Interviewer: What chemical problem does this site pose for a binder?

Designer: The target, a TfoX N-terminal domain-containing protein from Chloroflexota, offers a largely helical surface where charged side chains lie beside nonpolar ones. Our nanobody has to cover the nonpolar parts while leaving polar groups with partners or access to water. Every structure and outcome here is computed, and none has been measured in an experiment.

Interviewer: The target sequence is: MAYNQTLAERVHTILKDEGVVEKKMFGGVDYLLNGNMACGVHGENLIVRVGEERYEEILTHPLAKPFDLTGKPMTGWVEILPTGTSRDVDLAGWVRTGIAYARSLPSKK

The starting nanobody, numbered sequentially rather than by an antibody scheme, is: QLQLVESGGGLVQAGGSMRLSCAASRNIGSYFLGWHRQAPGKQRELVAKIYKDDIDYADSVKGRFTISRDNTKNTVYLQMNSLKVEDTAVYYCAALPENGRRGYWGQGTQVTVSS

Predicted complex (target, then binder):
Amino acid sequence: MAYNQTLAERVHTILKDEGVVEKKMFGGVDYLLNGNMACGVHGENLIVRVGEERYEEILTHPLAKPFDLTGKPMTGWVEILPTGTSRDVDLAGWVRTGIAYARSLPSKK
Amino acid sequence: QLQLVESGGGLVQAGGSMRLSCAASRNIGSYFLGWHRQAPGKQRELVAKIYKDDIDYADSVKGRFTISRDNTKNTVYLQMNSLKVEDTAVYYCAALPENGRRGYWGQGTQVTVSS
Repeated sequence: MAYNQTLAERVHTILKDEGVVEKKMFGGVDYLLNGNMACGVHGENLIVRVGEERYEEILTHPLAKPFDLTGKPMTGWVEILPTGTSRDVDLAGWVRTGIAYARSLPSKK
Repeated sequence: QLQLVESGGGLVQAGGSMRLSCAASRNIGSYFLGWHRQAPGKQRELVAKIYKDDIDYADSVKGRFTISRDNTKNTVYLQMNSLKVEDTAVYYCAALPENGRRGYWGQGTQVTVSS
């Protein structure tokens, strides 16, 4: 498996009543709200969609770094290192950040 | 309600040095702190960040720039040495609260490096 399933189970527990759809993919699992990805688990890291407005301020966080899918950073997406998700309160904070951004977006089918 | 005010920018020749300051309106010990910059026509980019003993730099400035802080003065500094023309940008101070709420930005200070 190409992702930390224990971390994914923790994320699932946080999101179980939020109306998200889980999509398992090769290399990871993504959590979508109304068709918009809020967060995901890829490898050992949490991926969070924070949007372009907050992107640069969130990169000030020591455990956040640009998410890089193709060798280039994707603006609006951050990768949270494992120590940033080790405590349940920290994981919940990041997951809720992604949910809040996804909720602000128009619904997709 | 944290206010941040940058100062220390200006015109400097390539190879020169400059120190930027960011004065905060209250205690900064519980904030993630950083310097970002925006060159003309480019997106804002992280330059340096500091939280307690954790410090990190963009590759383009590593070895030339030093971030530091003085919690007794509620001030964050950026010492810039061996300046290059490509360092020309508006430099912004950022403070991100530990509680996940939105961050605070200063108004920016212009740094212009001439050849």

The binder's Tyr51, in CDR2, rests against target Pro62. If we make Y51V, do we lose predicted affinity?

Designer: Yes, it falls sharply, and the mutant has no reliably modelled pose. Aromatic rings stack well against proline, and valine is probably too short to replace that contact. The starting design remains the incumbent, our best so far.

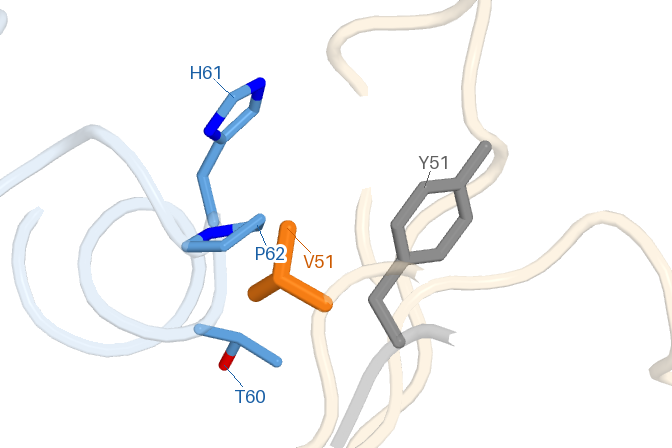
Y51V laid onto the earlier pose, with the old side chain gray, the new one orange, and target Thr60, His61 and Pro62 blue. Here and below, any dashes link polar atoms that lie close in one sampled model; the text follows the consensus of the predictions, so the two can differ.

Interviewer: Leu96, in CDR3, touches target Glu57, Ile58 and His61. Is L96G likely to make the binder stickier?

Designer: No, it is predicted to be far less sticky, with no dependable placement on the target. Glycine removes the nonpolar side chain and loosens the backbone, and either could matter. Leu96 stays.

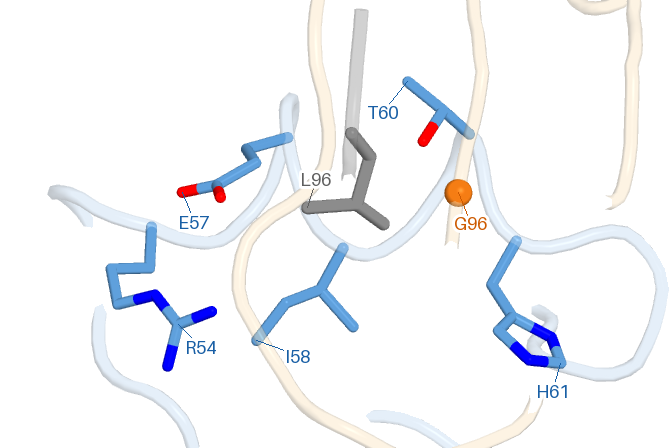
L96G with target Arg54, Glu57, Ile58, Thr60 and His61.

Interviewer: Gly103, in CDR3, makes a backbone hydrogen bond to target Glu57. Is predicted binding better after G103Y, or not?

Designer: It's much worse, and no convincing complex emerges. A backbone this close to the target may leave no room for a ring, so we keep glycine.

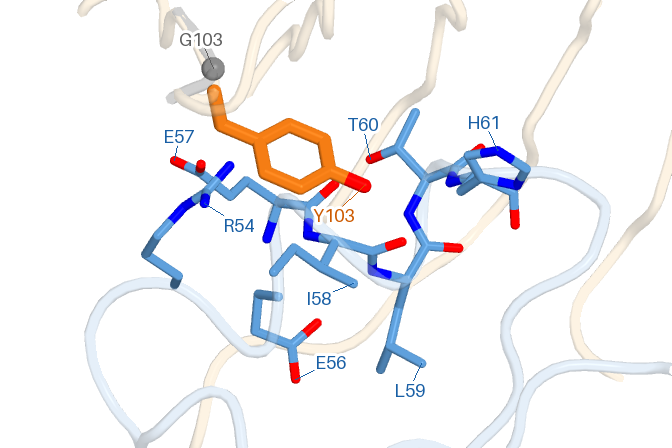
G103Y laid onto the earlier pose, near target Arg54, Glu56, Glu57 and Thr60.

Interviewer: Gly100, also in CDR3, makes a backbone hydrogen bond to target Arg54. If we make G100Y, do we lose predicted affinity?

Designer: No, we gain it. The Arg54 bond goes, but Tyr100 lies against target Asp90, Gly93 and Trp94 and hydrogen-bonds to Asp90. The gain plausibly comes from reaching this second helix, where glycine leaves space for a ring to approach. G100Y becomes the incumbent.

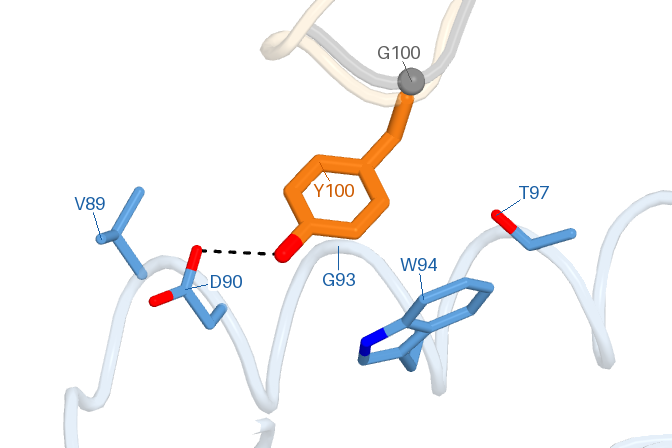
G100Y with target Val89, Asp90, Gly93, Trp94 and Thr97.

Interviewer: Is Y100R, replacing that ring against target Asp90, Gly93 and Trp94, likely to make the binder stickier?

Designer: No, the prediction is less sticky. Arg100 makes the backbone bond to target Arg54 and touches His61 and Trp94, but forms no salt bridge with Asp90. The binder's Leu96 also loses its contacts with target Glu57, Ile58 and His61, suggesting that the loop shifts unfavorably. Tyr100 stays.

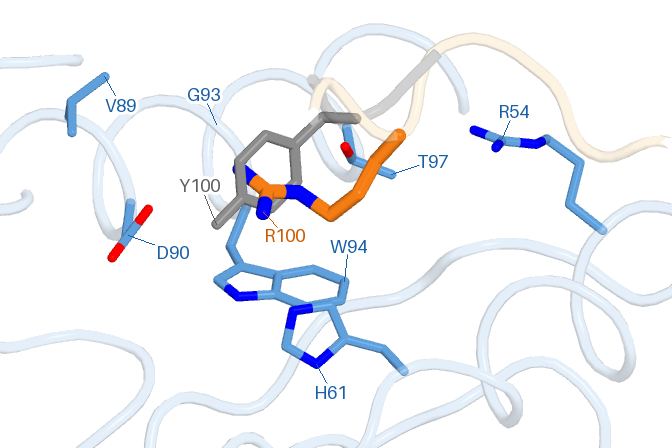
Y100R with target Arg54, His61, Asp90, Gly93 and Trp94.

Interviewer: Back at the binder's Gly103, with its backbone bond to target Glu57, is predicted binding better after G103H, or not?

Designer: It's far worse, without a trustworthy pose. Histidine is smaller than tyrosine and can form hydrogen bonds, but its ring probably crowds the same space.

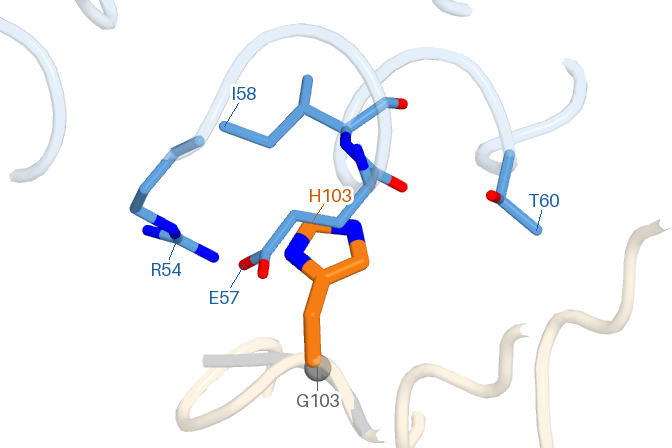
G103H laid onto the earlier pose, near target Arg54, Glu57, Ile58 and Thr60.

Interviewer: G103R puts a positive charge on that same position beside target Glu57. Do we lose predicted affinity?

Designer: Yes, a great deal, and the binder's placement becomes uncertain. Opposite charges help only when the geometry lets them meet, and even a flexible side chain may not fit here.

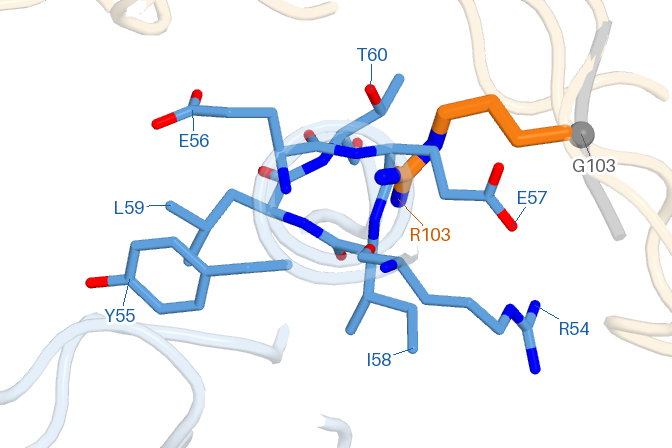
G103R laid onto the earlier pose, near target residues Arg54 through Thr60.

Interviewer: Is L96N likely to make the binder stickier, given that its leucine sits against target Glu57, Ile58 and His61?

Designer: No, it is expected to be much less sticky, and no reliable complex appears. Asparagine is close to leucine in size, but its amide is costly to bury. Together with L96G, this suggests that the position needs nonpolar bulk.

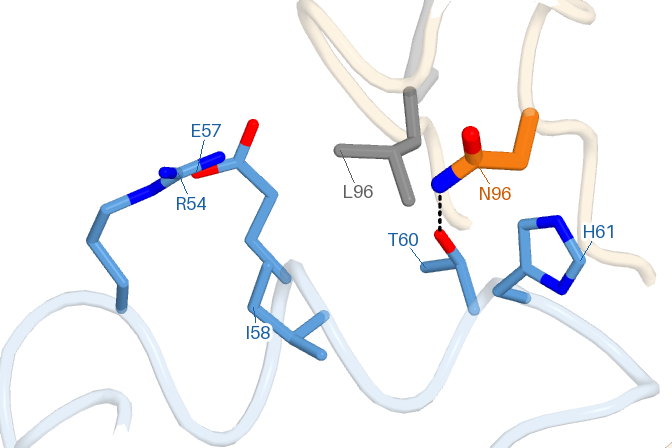
L96N with target Arg54, Glu57, Ile58, Thr60 and His61.

Interviewer: Phe32, in CDR1, covers target Thr60, His61 and Pro62. Is modelled binding better after F32L, or not?

Designer: It's much worse, with no well-defined pose. Leucine is still hydrophobic, so the broad, flat ring may be what fits where the target's helix turns into a loop. Phe32 stays.

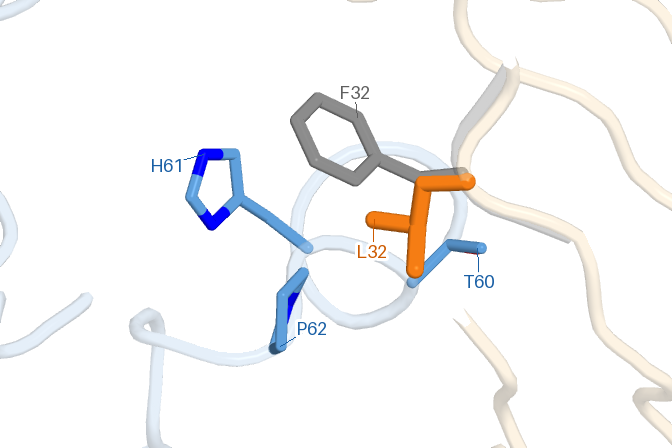
F32L laid onto the earlier pose, near target Thr60, His61 and Pro62.

Interviewer: If we make G103S, adding only a small side chain where the binder's backbone bonds to target Glu57, do we lose predicted affinity?

Designer: Yes, it falls steeply, and again the complex is unresolved. Since serine fares like the larger replacements, either there is no room for any side chain or the loop needs a backbone conformation that favors glycine. The incumbent still carries only G100Y.

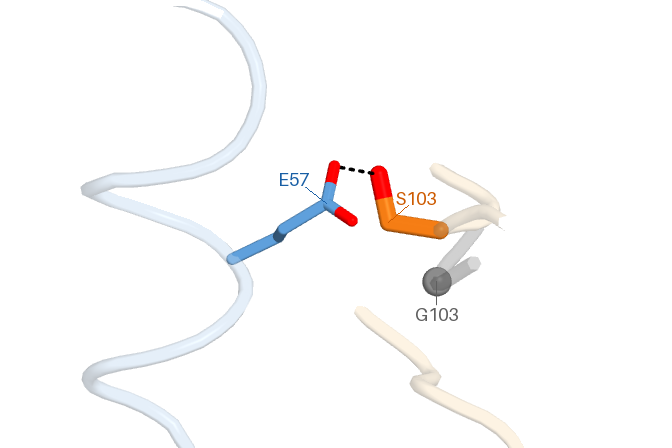
G103S with target Glu57.

Interviewer: Ala94, at the base of CDR3, only grazes target Thr60. Is A94L likely to make the binder stickier?

Designer: Yes, it is predicted to be stickier. Leu94 presses against target Glu57 and Thr60, and the binder's Tyr100 gains a backbone bond to target Arg54. Meanwhile binder Phe32 loses target Thr60, and binder Lys49 stops packing against target His61 and Pro62. The gains may outweigh those losses. The incumbent is now A94L+G100Y.

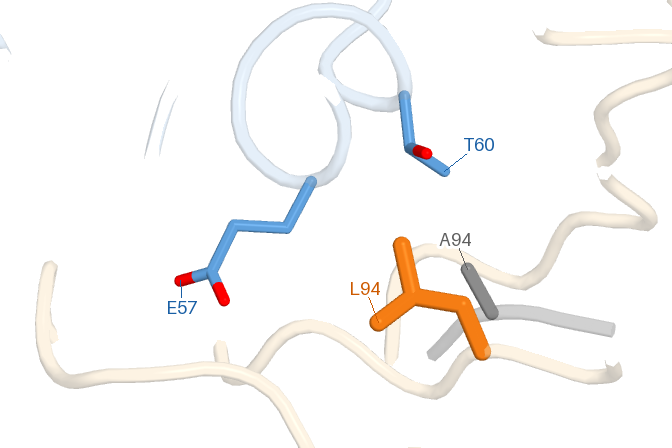
A94L with target Glu57 and Thr60.

Interviewer: Arg101, in CDR3, makes a backbone hydrogen bond to target Arg54. Is predicted binding better after R101Y, or not?

Designer: It's worse. Tyr101 keeps that bond, and the binder's Phe32 even regains target Thr60, so the contacts don't explain the drop. Losing a positive charge near an acidic stretch is one possibility. We keep Arg101.

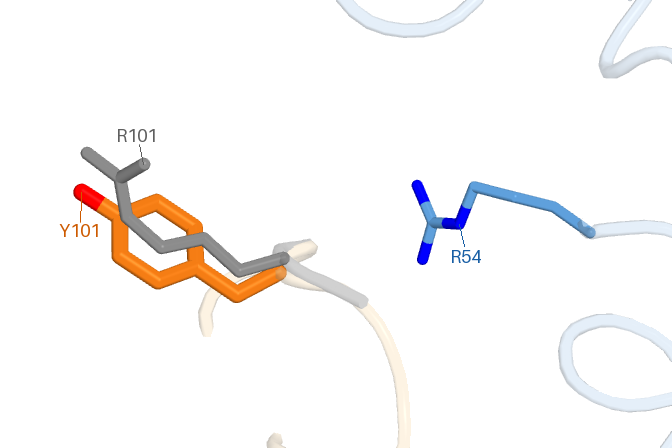
R101Y with target Arg54.

Interviewer: The binder's Tyr100 now bonds to target Arg54 and Asp90 and lies against Asp90, Gly93 and Trp94. If we make Y100I, do we lose predicted affinity?

Designer: No, it stays about the same. Ile100 retains only the Arg54 backbone bond and the Trp94 contact. Binder Trp105 gains a hydrogen bond to target Glu57, while binder Leu96 loses touch with that glutamate. Binder Arg102 loses both a salt bridge to target Glu53 and contact with Arg54. The Asp90 bond thus seems dispensable, and a hydrophobic side chain against Trp94 may suffice. With no clear gain, Tyr100 stays.

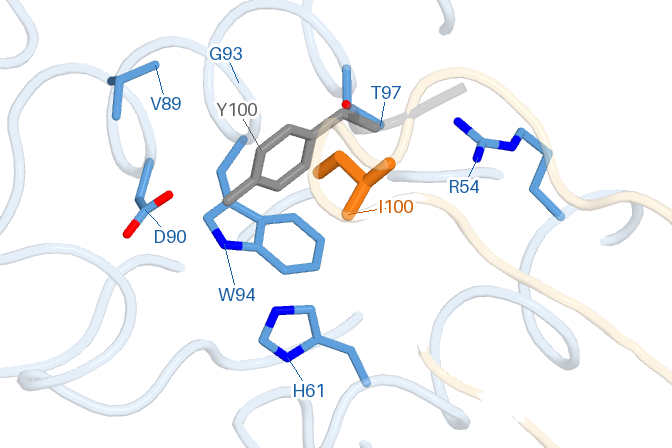
Y100I with target Arg54, His61, Asp90, Gly93 and Trp94.

Interviewer: In the incumbent, Phe32 touches target His61 and Pro62. Is F32N likely to make the binder stickier?

Designer: No, far less sticky by prediction, with no credible arrangement of the pair. A small polar amide probably cannot cover those two rings, which agrees with the need for an aromatic face suggested by F32L.

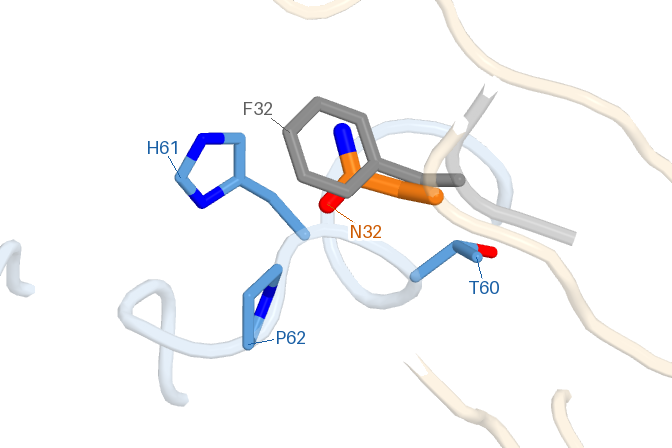
F32N with target Thr60, His61 and Pro62.

Interviewer: The binder's Leu94 sits against target Glu57 and Thr60. Is predicted binding better after L94S, or not?

Designer: Better, yes. Ser94 only brushes Thr60, but binder Phe32 regains that threonine, and framework Leu46 settles against target Leu59 and Thr60. Two hydrogen bonds go, from binder His36 to target Thr60 and from the backbone of binder Tyr100 to target Arg54. The neighbors may seat better, but size alone cannot be the reason, since alanine is also small and ranks below leucine. The contacts leave that order unexplained. Ser94 joins Tyr100 in the incumbent.

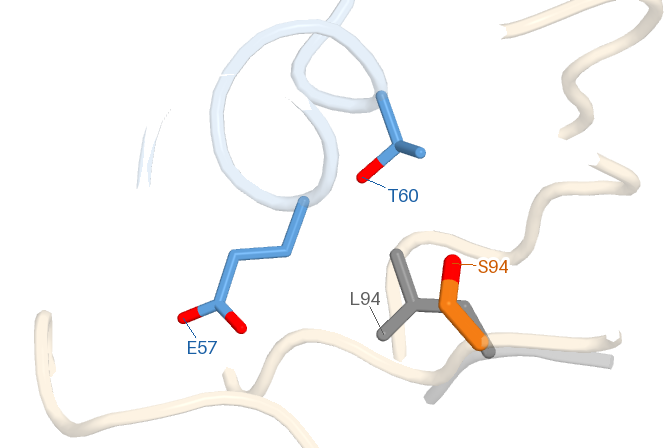
L94S with target Glu57 and Thr60.

Interviewer: Gly34, in CDR1, lies just within reach of target Thr60. If we make G34T, do we lose predicted affinity?

Designer: Yes, it drops a long way, and no pose can be trusted. A branched side chain probably takes up space that the target's Thr60 or neighboring binder residues need. We keep Gly34.

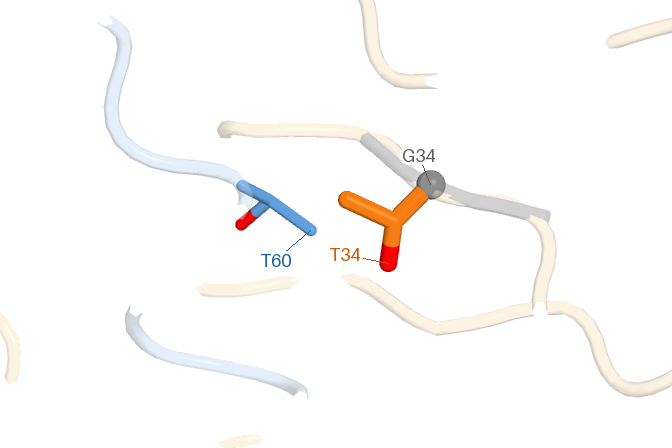
G34T laid onto the earlier pose, near target Thr60.

Interviewer: Arg102, in CDR3, leans against target Arg54. Is R102Y likely to make the binder stickier?

Designer: No, it is predicted to be less sticky. Tyr102 still touches Arg54, and the binder's Tyr100 regains its backbone bond to that residue, so the contacts offer no clear cause. Arginine may better suit the nearby target Glu53 and Glu57. The incumbent stands.

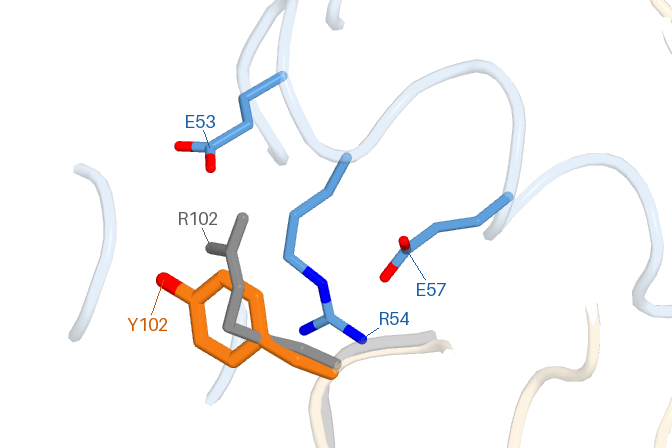
R102Y with target Glu53, Arg54 and Glu57.

Interviewer: Which design ranks best overall?

Designer: The one carrying A94S+G100Y relative to the start. It ranks far above the starting nanobody, and its interface is predicted with confidence.

Its sequence is: QLQLVESGGGLVQAGGSMRLSCAASRNIGSYFLGWHRQAPGKQRELVAKIYKDDIDYADSVKGRFTISRDNTKNTVYLQMNSLKVEDTAVYYCSALPENYRRGYWGQGTQVTVSS

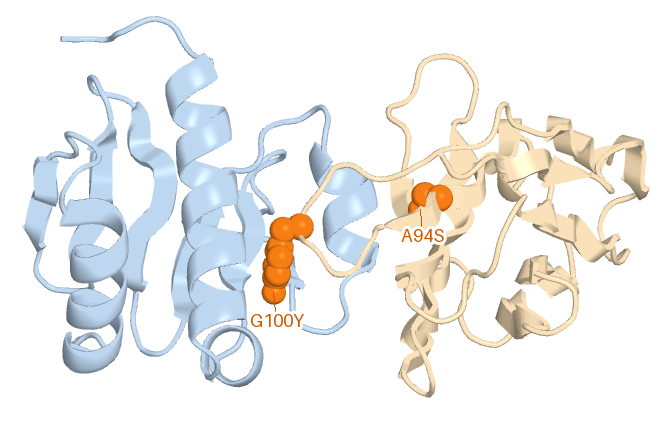
The whole final complex, with the target pale blue, the binder pale orange, and the side chains of A94S+G100Y as orange spheres.

Interviewer: So what does this target want from a binder?

Designer: The predictions favor close coverage of the target from Arg54 to Pro62. On the binder, that means aromatic Phe32 and Tyr51 around the target's proline, and nonpolar Leu96 against target Glu57. Framework His36, Leu46 and Trp105, along with Lys49 and Asp54 in CDR2, complete that surface, though no mutant tests them.

They also favor a hydrophobic side chain at binder position 100 that reaches target Trp94, with tyrosine and isoleucine about equal. Serine ranks best of the residues compared at binder position 94, for unclear reasons, and arginine is preferred to tyrosine at 101 and 102.

The changes to avoid, by these predictions, are removing the binder's rings at 32 and 51, replacing Leu96 with glycine or a polar residue, putting arginine at 100, and adding bulk at Gly34 or Gly103. The case is strongest at Gly103, where every replacement tried, even serine, ranks far worse.